# Side-chain changes in a minibinder against a hydrogenase maturation protease

The starting design was a helical minibinder of 81 residues. Its target was a hydrogenase maturation protease from Chloroflexota, or possibly one domain of that protein.

Target sequence: MQPEKRRVVLGLGNLLCRDEGIGIHAVQALEQACGEQAGFEWVDGGVLGMSLLPLVEECSHLLVLDAVDAGLPEGSLVELSKEEIPLFAGIRMSEHQVGFQDVLGLASLRGNLPEHVRLLGVQPADLSAGMELSREAAAALPAILERSRAVISEWGHFS

Starting binder sequence: MKEIEKKKFTEKEKEFLRAVKSGEFPEEYYPEDYLRVYRIVPEAILEYYGLDENTRISWELFAKLFKEISKKILELLGEEQ

Predicted structure:
Amino acid sequence: MQPEKRRVVLGLGNLLCRDEGIGIHAVQALEQACGEQAGFEWVDGGVLGMSLLPLVEECSHLLVLDAVDAGLPEGSLVELSKEEIPLFAGIRMSEHQVGFQDVLGLASLRGNLPEHVRLLGVQPADLSAGMELSREAAAALPAILERSRAVISEWGHFS
Amino acid sequence: MKEIEKKKFTEKEKEFLRAVKSGEFPEEYYPEDYLRVYRIVPEAILEYYGLDENTRISWELFAKLFKEISKKILELLGEEQ
Repeated sequence: MQPEKRRVVLGLGNLLCRDEGIGIHAVQALEQACGEQAGFEWVDGGVLGMSLLPLVEECSHLLVLDAVDAGLPEGSLVELSKEEIPLFAGIRMSEHQVGFQDVLGLASLRGNLPEHVRLLGVQPADLSAGMELSREAAAALPAILERSRAVISEWGHFS
Repeated sequence: MKEIEKKKFTEKEKEFLRAVKSGEFPEEYYPEDYLRVYRIVPEAILEYYGLDENTRISWELFAKLFKEISKKILELLGEEQ
């Protein structure tokens, strides 16, 4: 009997670098709003990088929340399907040397890429040291939550 | 690929390349040992096949190309036949 695959909302980022923490803020707020009734696990992935590989490989459904440098106006919401996430050094998903796309790439090399992956990101305005989101990133938080709930509902539709 | 011949790879980096080649990854996993390889190989894919960084391919094809380039790197380094 195969173990049941996980359904995870994963927040990425660094709370000490202002808008780089938006993914963590988002997953925490979403957990408070949805709790266990959504059928998803809420995971603070921090800046763990490649250490997230086992988690990723255990998922059937993975929603990633992060700061994304997509060259868009600050505070813009970015949504990427699995195939839209750049495989090469195009869009940077975070300011760290290892992007989450590299974790997905290694999972794919190992034959364990989740069937369903979605990324919701915010174009950061301020990545300097500090604990608080910029005004632009904070203003985007309700939109991330609303869109995250829609994605979760979409994936739960087929349970 | 000529720039690959000039690069010096650590033993841990070579172990990763061999794991990609064989498909047999070690049980112990230390992500920091793979970071540089994960920048080098995708760039080598682009160079070898004449692609640019905006090229879209499936994750499956990416994995196959990664494996092929890893094998070529090991051959250039005189490692594992």

The structures and binding effects described here may be plausible, but all were computed and none was measured.

The binder lay across a largely nonpolar, mostly helical face of the target. At one end, binder Y29 and P31 rested on target M50. In the middle, binder F16, F25, Y38, A63 and F66 gathered around the target helix bearing L106 and L109. At the other end, binder P42, I45, L46, I57 and F62 surrounded target F88, with binder W59 lodged nearby between target L87 and L104. Each round was compared with the best design up to that point, called the reference.

1. The mutation W59Q was predicted to impair binding. In binder helix 4, the tryptophan had touched target K82, I85, L87, L104, G105, S108 and L113 and formed a hydrogen bond to the K82 backbone. Glutamine can also donate a hydrogen bond, but probably could not replace the broad ring among these mostly nonpolar neighbours. The variant could not be placed reliably on the target and was set aside.

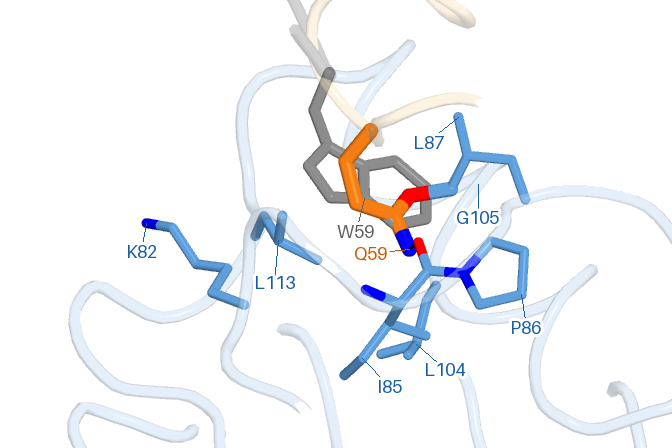
W59Q is shown with target residues including K82, L87, L104 and L113, with the old side chain gray, the new one orange and the target's residues blue. In every panel, a dashed line is a polar contact in that particular model; the discussion ignores those that don't recur across predictions.

2. F25Q gave a poorer predicted binder. From a binder loop, F25 had lain against target L109 and R110, where an aromatic ring can cover both a leucine and the hydrocarbon stem of an arginine. A polar amide presumably suited that surface less well, although the variant's position was too uncertain to show this.

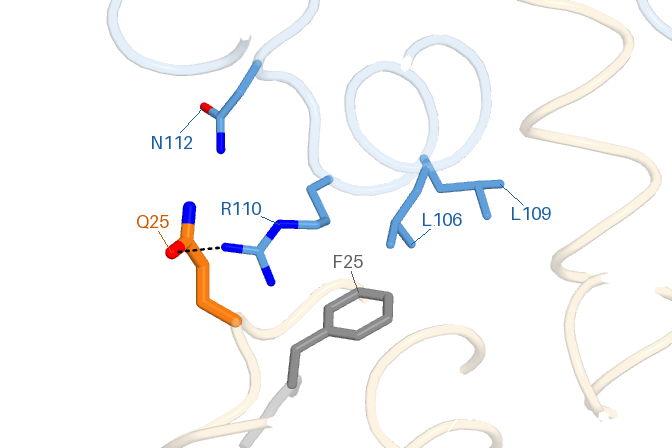
F25Q is shown beside target L106, L109, R110 and N112.

3. The predicted effect of F16Q+F66V was negative. F16, in binder helix 2, had met target L106, and F66, in binder helix 4, had met target L109. Both mutations took nonpolar bulk away from these leucines, which is a likely cause, but no dependable binding geometry emerged and the two effects could not be separated.

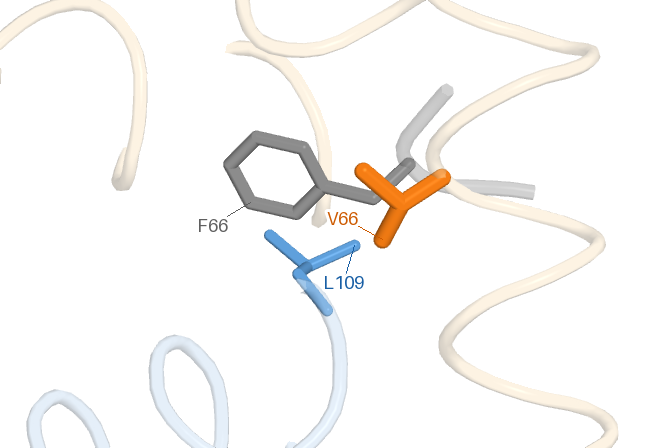
F66V is shown with target L109.

4. F16E+Y38H ranked far worse than the reference. Y38, in binder helix 3, had covered target G105, L106 and L109 and formed a hydrogen bond to the L106 backbone. Histidine is shorter and more polar, while glutamate put a charge where binder F16 had touched the same L106. Either change could have disturbed this patch, and the modelled complex was too doubtful to decide between them.

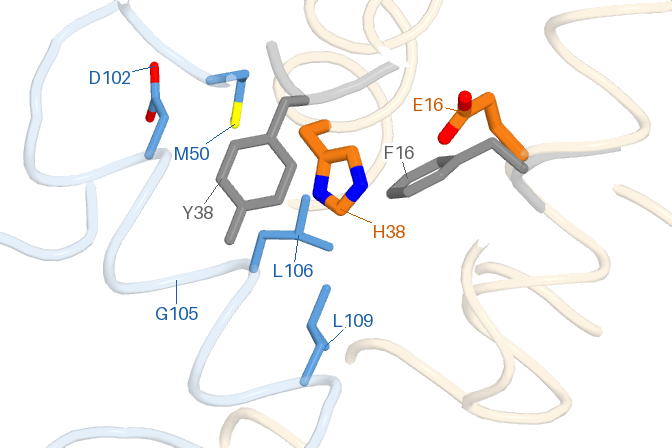
Y38H and F16E are laid onto the earlier design's pose, near target M50, D102, G105, L106 and L109.

5. F25D+A63W was predicted to be strongly deleterious. Both original binder residues had contacted target L109, and F25 had also reached target R110. Aspartate might pair with an arginine but offers little surface to a leucine, and tryptophan may have been too large for the space around the alanine in binder helix 4. With no trustworthy placement of the variant, both explanations remained inferences.

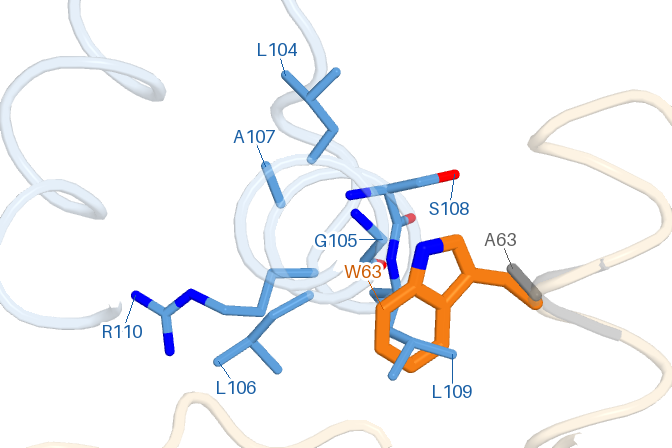
A63W is superimposed on the earlier design's pose, beside target L104 through R110.

6. S58M made a much poorer predicted binder. The serine, in the binder loop just before W59, had only grazed target L87, and the variant had no well-defined binding position, so the contacts did not explain the result. Serine often stabilizes the start of a helix through its hydroxyl group, and methionine may have removed such support from binder helix 4.

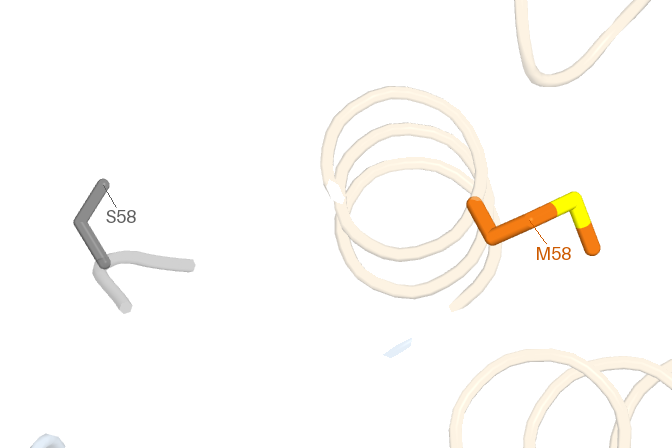
S58M is laid onto the earlier design's pose, with no target residue close enough to be drawn.

7. W59T ranked worse than the reference, which was still the starting design. Threonine has some nonpolar character, but its short, branched side chain probably could not span target L87, L104 and L113 as tryptophan had. How this variant sat on the target was unresolved.

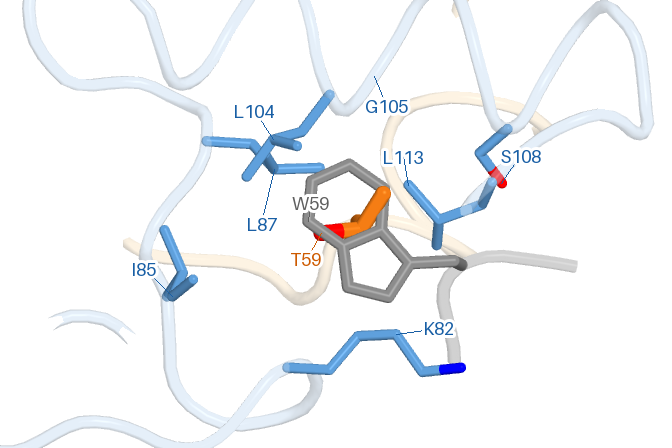
W59T is shown among target K82, I85, L87, L104, G105, S108 and L113.

8. For F25M, the predicted effect was negative. Methionine kept the binder position facing target L109 and R110 nonpolar, yet gave no convincing arrangement of the complex. Together with round 2, this suggested that the flat, rigid shape of phenylalanine mattered as well as its hydrophobicity.

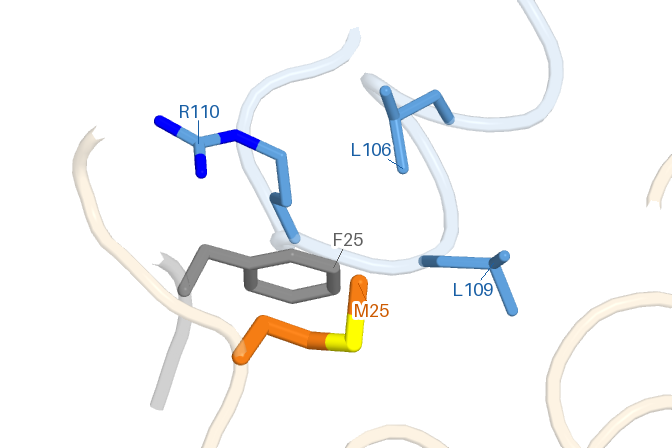
F25M is shown near target L106, L109 and R110.

9. E43R was predicted to improve binding. The glutamate in binder helix 3 had made no lasting contact with the target, whereas arginine lay against target I91 and formed a hydrogen bond to its backbone. Arginine is longer and, unlike a charged glutamate, can donate to a backbone carbonyl, which probably accounted for the gain. The variant became the reference.

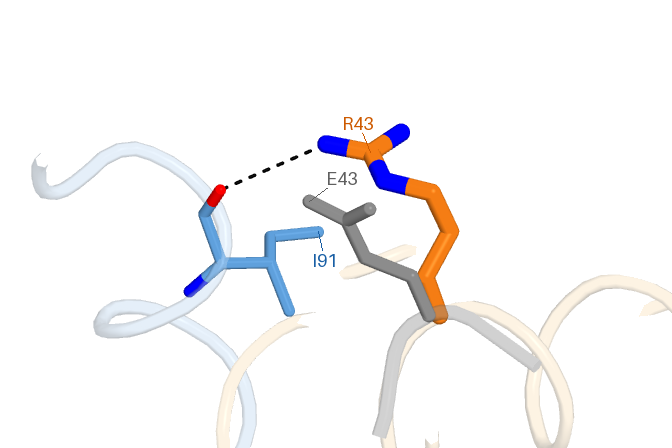
E43R is shown with target I91.

10. W59S was predicted to impair binding severely. Serine retained almost none of the bulk that had fitted among target K82, L87, L104 and L113, and its own contacts could not be assigned with confidence. It was smaller than glutamine or threonine and fared worse against its reference, consistent with a site that needed filling. Tryptophan was kept.

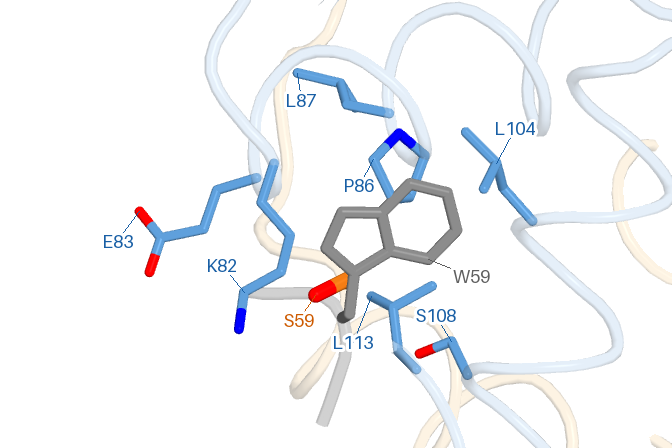
W59S is shown with target residues including K82, L87, L104, S108 and L113.

11. I57W yielded a poorer predicted binder. Like isoleucine, tryptophan in this binder loop touched target L87 and F88, but contacts shifted elsewhere. Binder Y38 gained a hydrogen bond to the target D102 backbone, and binder F62 reached target G105 and L109. Meanwhile, binder L35 and R36 left target H96 and E95, and binder R39 lost its hydrogen bond to the target G90 backbone. The larger ring may have displaced binder helix 3, and it was not retained.

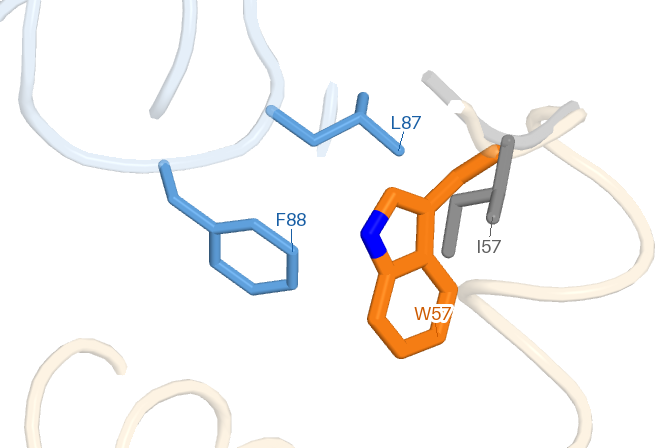
I57W is shown beside target L87 and F88.

12. R36K+P42L was predicted to be beneficial. Within binder helix 3, L42 kept the proline's contact with target F88 and added target I91, while K36 only brushed target E95, on which the arginine had rested. Binder Y29 and P31 gained contact with target L53, and binder E32 formed a hydrogen bond to target S51, although binder L35 left target H96 and binder R39 left target I91 and M93. Leucine's reach and preference for helices offered a plausible explanation, but neither mutation was tested alone. Both were carried forward.

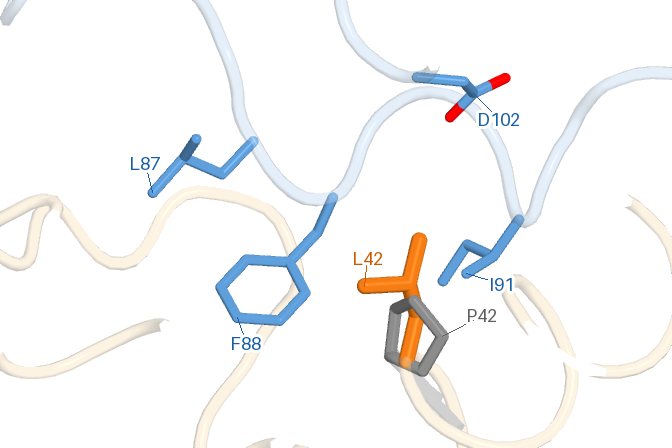
P42L is shown with target L87, F88, I91 and D102.

13. A63I ranked better than the reference. The alanine in binder helix 4 had by then only skimmed target L109, whereas isoleucine sat against both target S108 and L109. A medium-sized nonpolar side chain apparently filled spare room there. The tryptophan of round 5 may have exceeded that room, although it had been accompanied by F25D. A63I joined the reference.

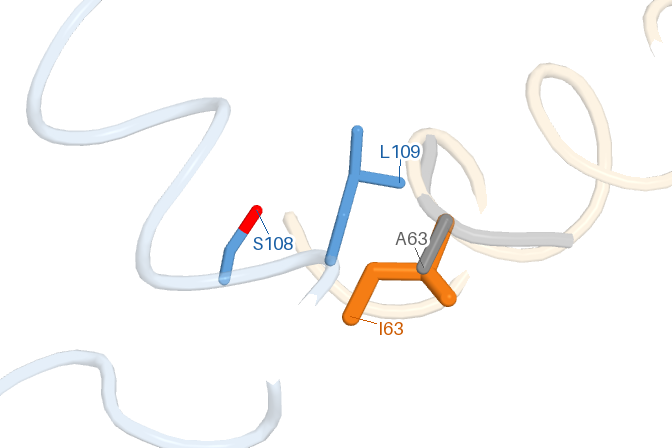
A63I is shown beside target S108 and L109.

14. E53K was predicted to be about neutral. Glutamate in this binder loop had formed a salt bridge with target R92, and lysine stayed against R92 despite bringing like charges together. The contacts alone would have suggested a penalty, but exposed ion pairs often contribute little because water screens them, and this may have been such a case. The reference kept E53.

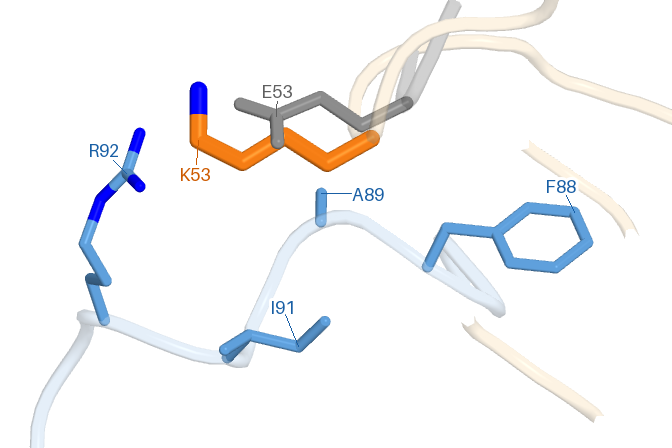
E53K is shown near target F88, A89, I91 and R92.

15. F25I+E53K was predicted to be deleterious. Binder I25 still touched target L109 and R110 and added a hydrogen bond from its own backbone to R110. Binder K53 left target R92 and made only glancing contact with target F88 and A89. New contacts of binder Y38 with target L106 and binder F62 with target G105 did not compensate. Since E53K alone had been about neutral, loss of the aromatic ring was the likelier cause, in agreement with rounds 2 and 8.

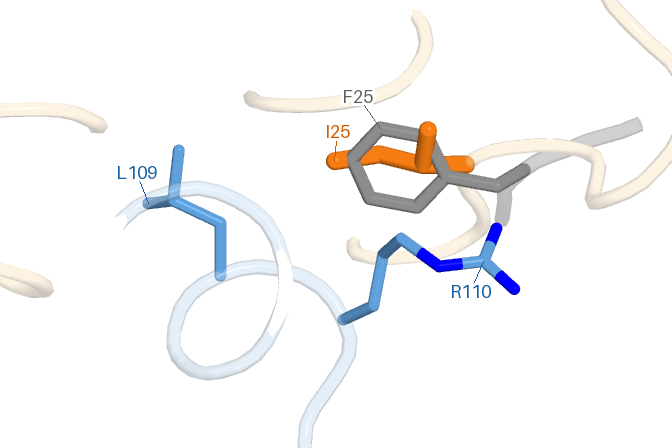
F25I is shown with target L109 and R110.

16. Y29F+F62L ranked worse. In its binder loop, F29 kept the tyrosine's contact with target L53 and added target R110. In binder helix 4, L62 still met target L87 but no longer reached target F88. Losing a contact between aromatic rings was a reasonable explanation, though removal of the tyrosine hydroxyl could also have contributed. Neither mutation was kept.

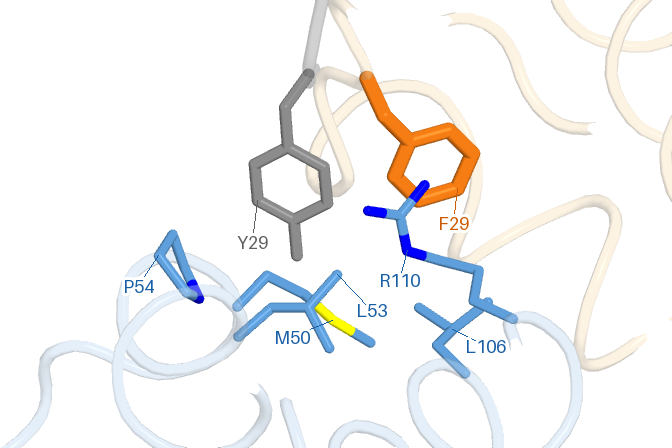
Y29F is shown among target M50, L53, P54, L106 and R110.

17. The predicted effect of L46E was strongly negative. Leucine in binder helix 3 had covered target F88 and I91. Glutamate kept the F88 contact and formed a hydrogen bond to the target A89 backbone, but gave up I91. Binder R39 also lost its hydrogen bonds to the backbone of target G90 and S94, while binder L51 and F62 gained some packing. The cost of holding a charge against a nonpolar patch probably outweighed the new interactions.

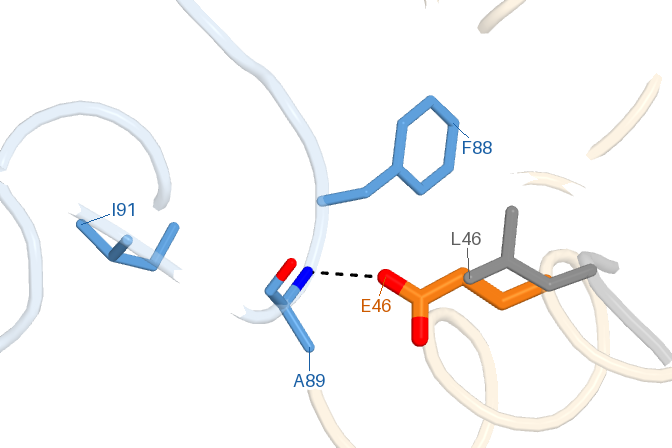
L46E is shown beside target F88, A89 and I91.

18. P31M+Y38S was predicted to impair binding. In binder helix 3, M31 added target S51 to the proline's contact with target M50, but S38 made no steady contact where tyrosine had covered target D102, G105 and L109. Binder Y34 gained contacts with target D102 and L106, and binder F62 lost target F88. As in round 4, loss of the tyrosine was a plausible cause, but the accompanying mutation prevented a firm assignment.

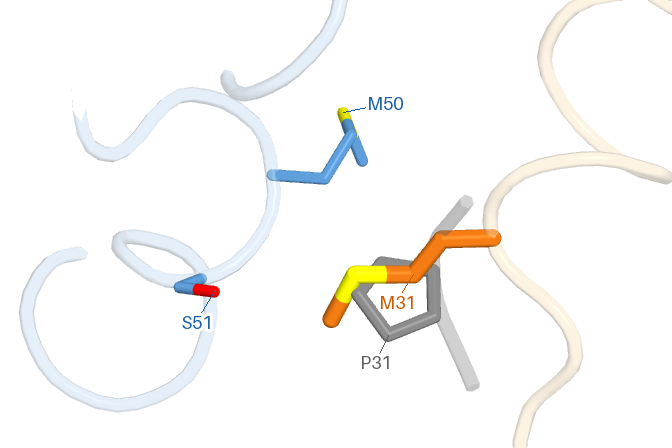
P31M is shown with target M50 and S51.

19. S58T+E80D gave a better predicted binder. Both positions lay in binder loops: residue 58 only grazed target E83 before and after, and residue 80 had no steady target contact in either form. The contacts therefore did not explain the gain, and neither mutation could be credited alone. Threonine, unlike the methionine of round 6, did preserve a hydroxyl able to cap a helix. Both mutations were carried forward.

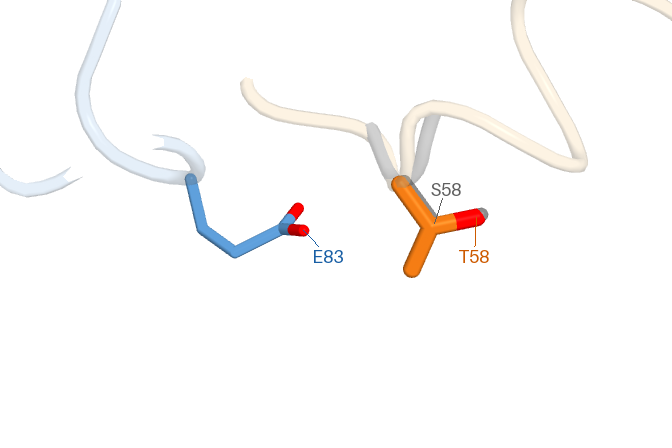
S58T is shown near target E83.

The best design overall was the product of round 19, carrying R36K+P42L+E43R+S58T+A63I+E80D. It ranked far better than the starting design, and its interface was predicted with confidence.

Final binder sequence: MKEIEKKKFTEKEKEFLRAVKSGEFPEEYYPEDYLKVYRIVLRAILEYYGLDENTRITWELFIKLFKEISKKILELLGEDQ

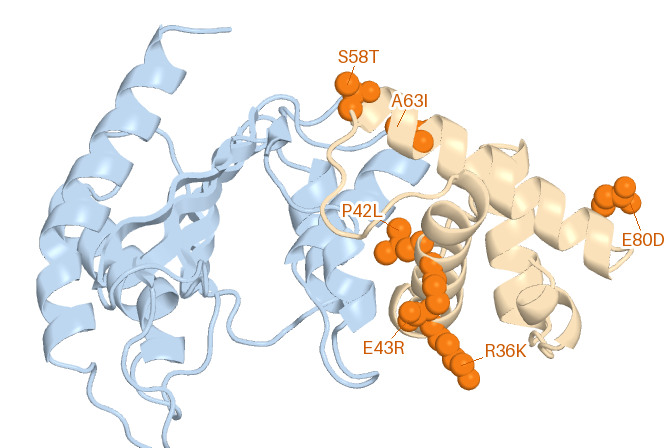
The whole final complex is shown with the target pale blue, the binder pale orange and the side chains that differ from the start as orange spheres.

Taken together, the predictions favored a binder that covered the target's nonpolar surface with closely fitting side chains. The clearest preferences were for tryptophan at binder position 59, among target K82, L87, L104 and L113, and phenylalanine at binder position 25, against target L109 and R110. Around target L106 and L109, they favored isoleucine over alanine at binder position 63, along with the binder's aromatic F16, Y38 and F66, although these three were changed only in paired mutations. Around target F88 and I91, they favored binder L46 and I57 and, less certainly, binder L42 and F62.

Among polar groups, the predictions favored long hydrogen-bond donors that reached the target backbone, as binder R43 did at target I91. The unchanged binder R39 did likewise and also formed a salt bridge with target D102, whereas the salt bridge from binder E53 appeared dispensable. A small hydroxyl-bearing residue suited binder position 58. The binder changes that the predictions disfavored were smaller polar residues at 59, nonaromatic residues at 25, a negative charge at 46, and added bulk such as tryptophan at 57 or methionine at 58.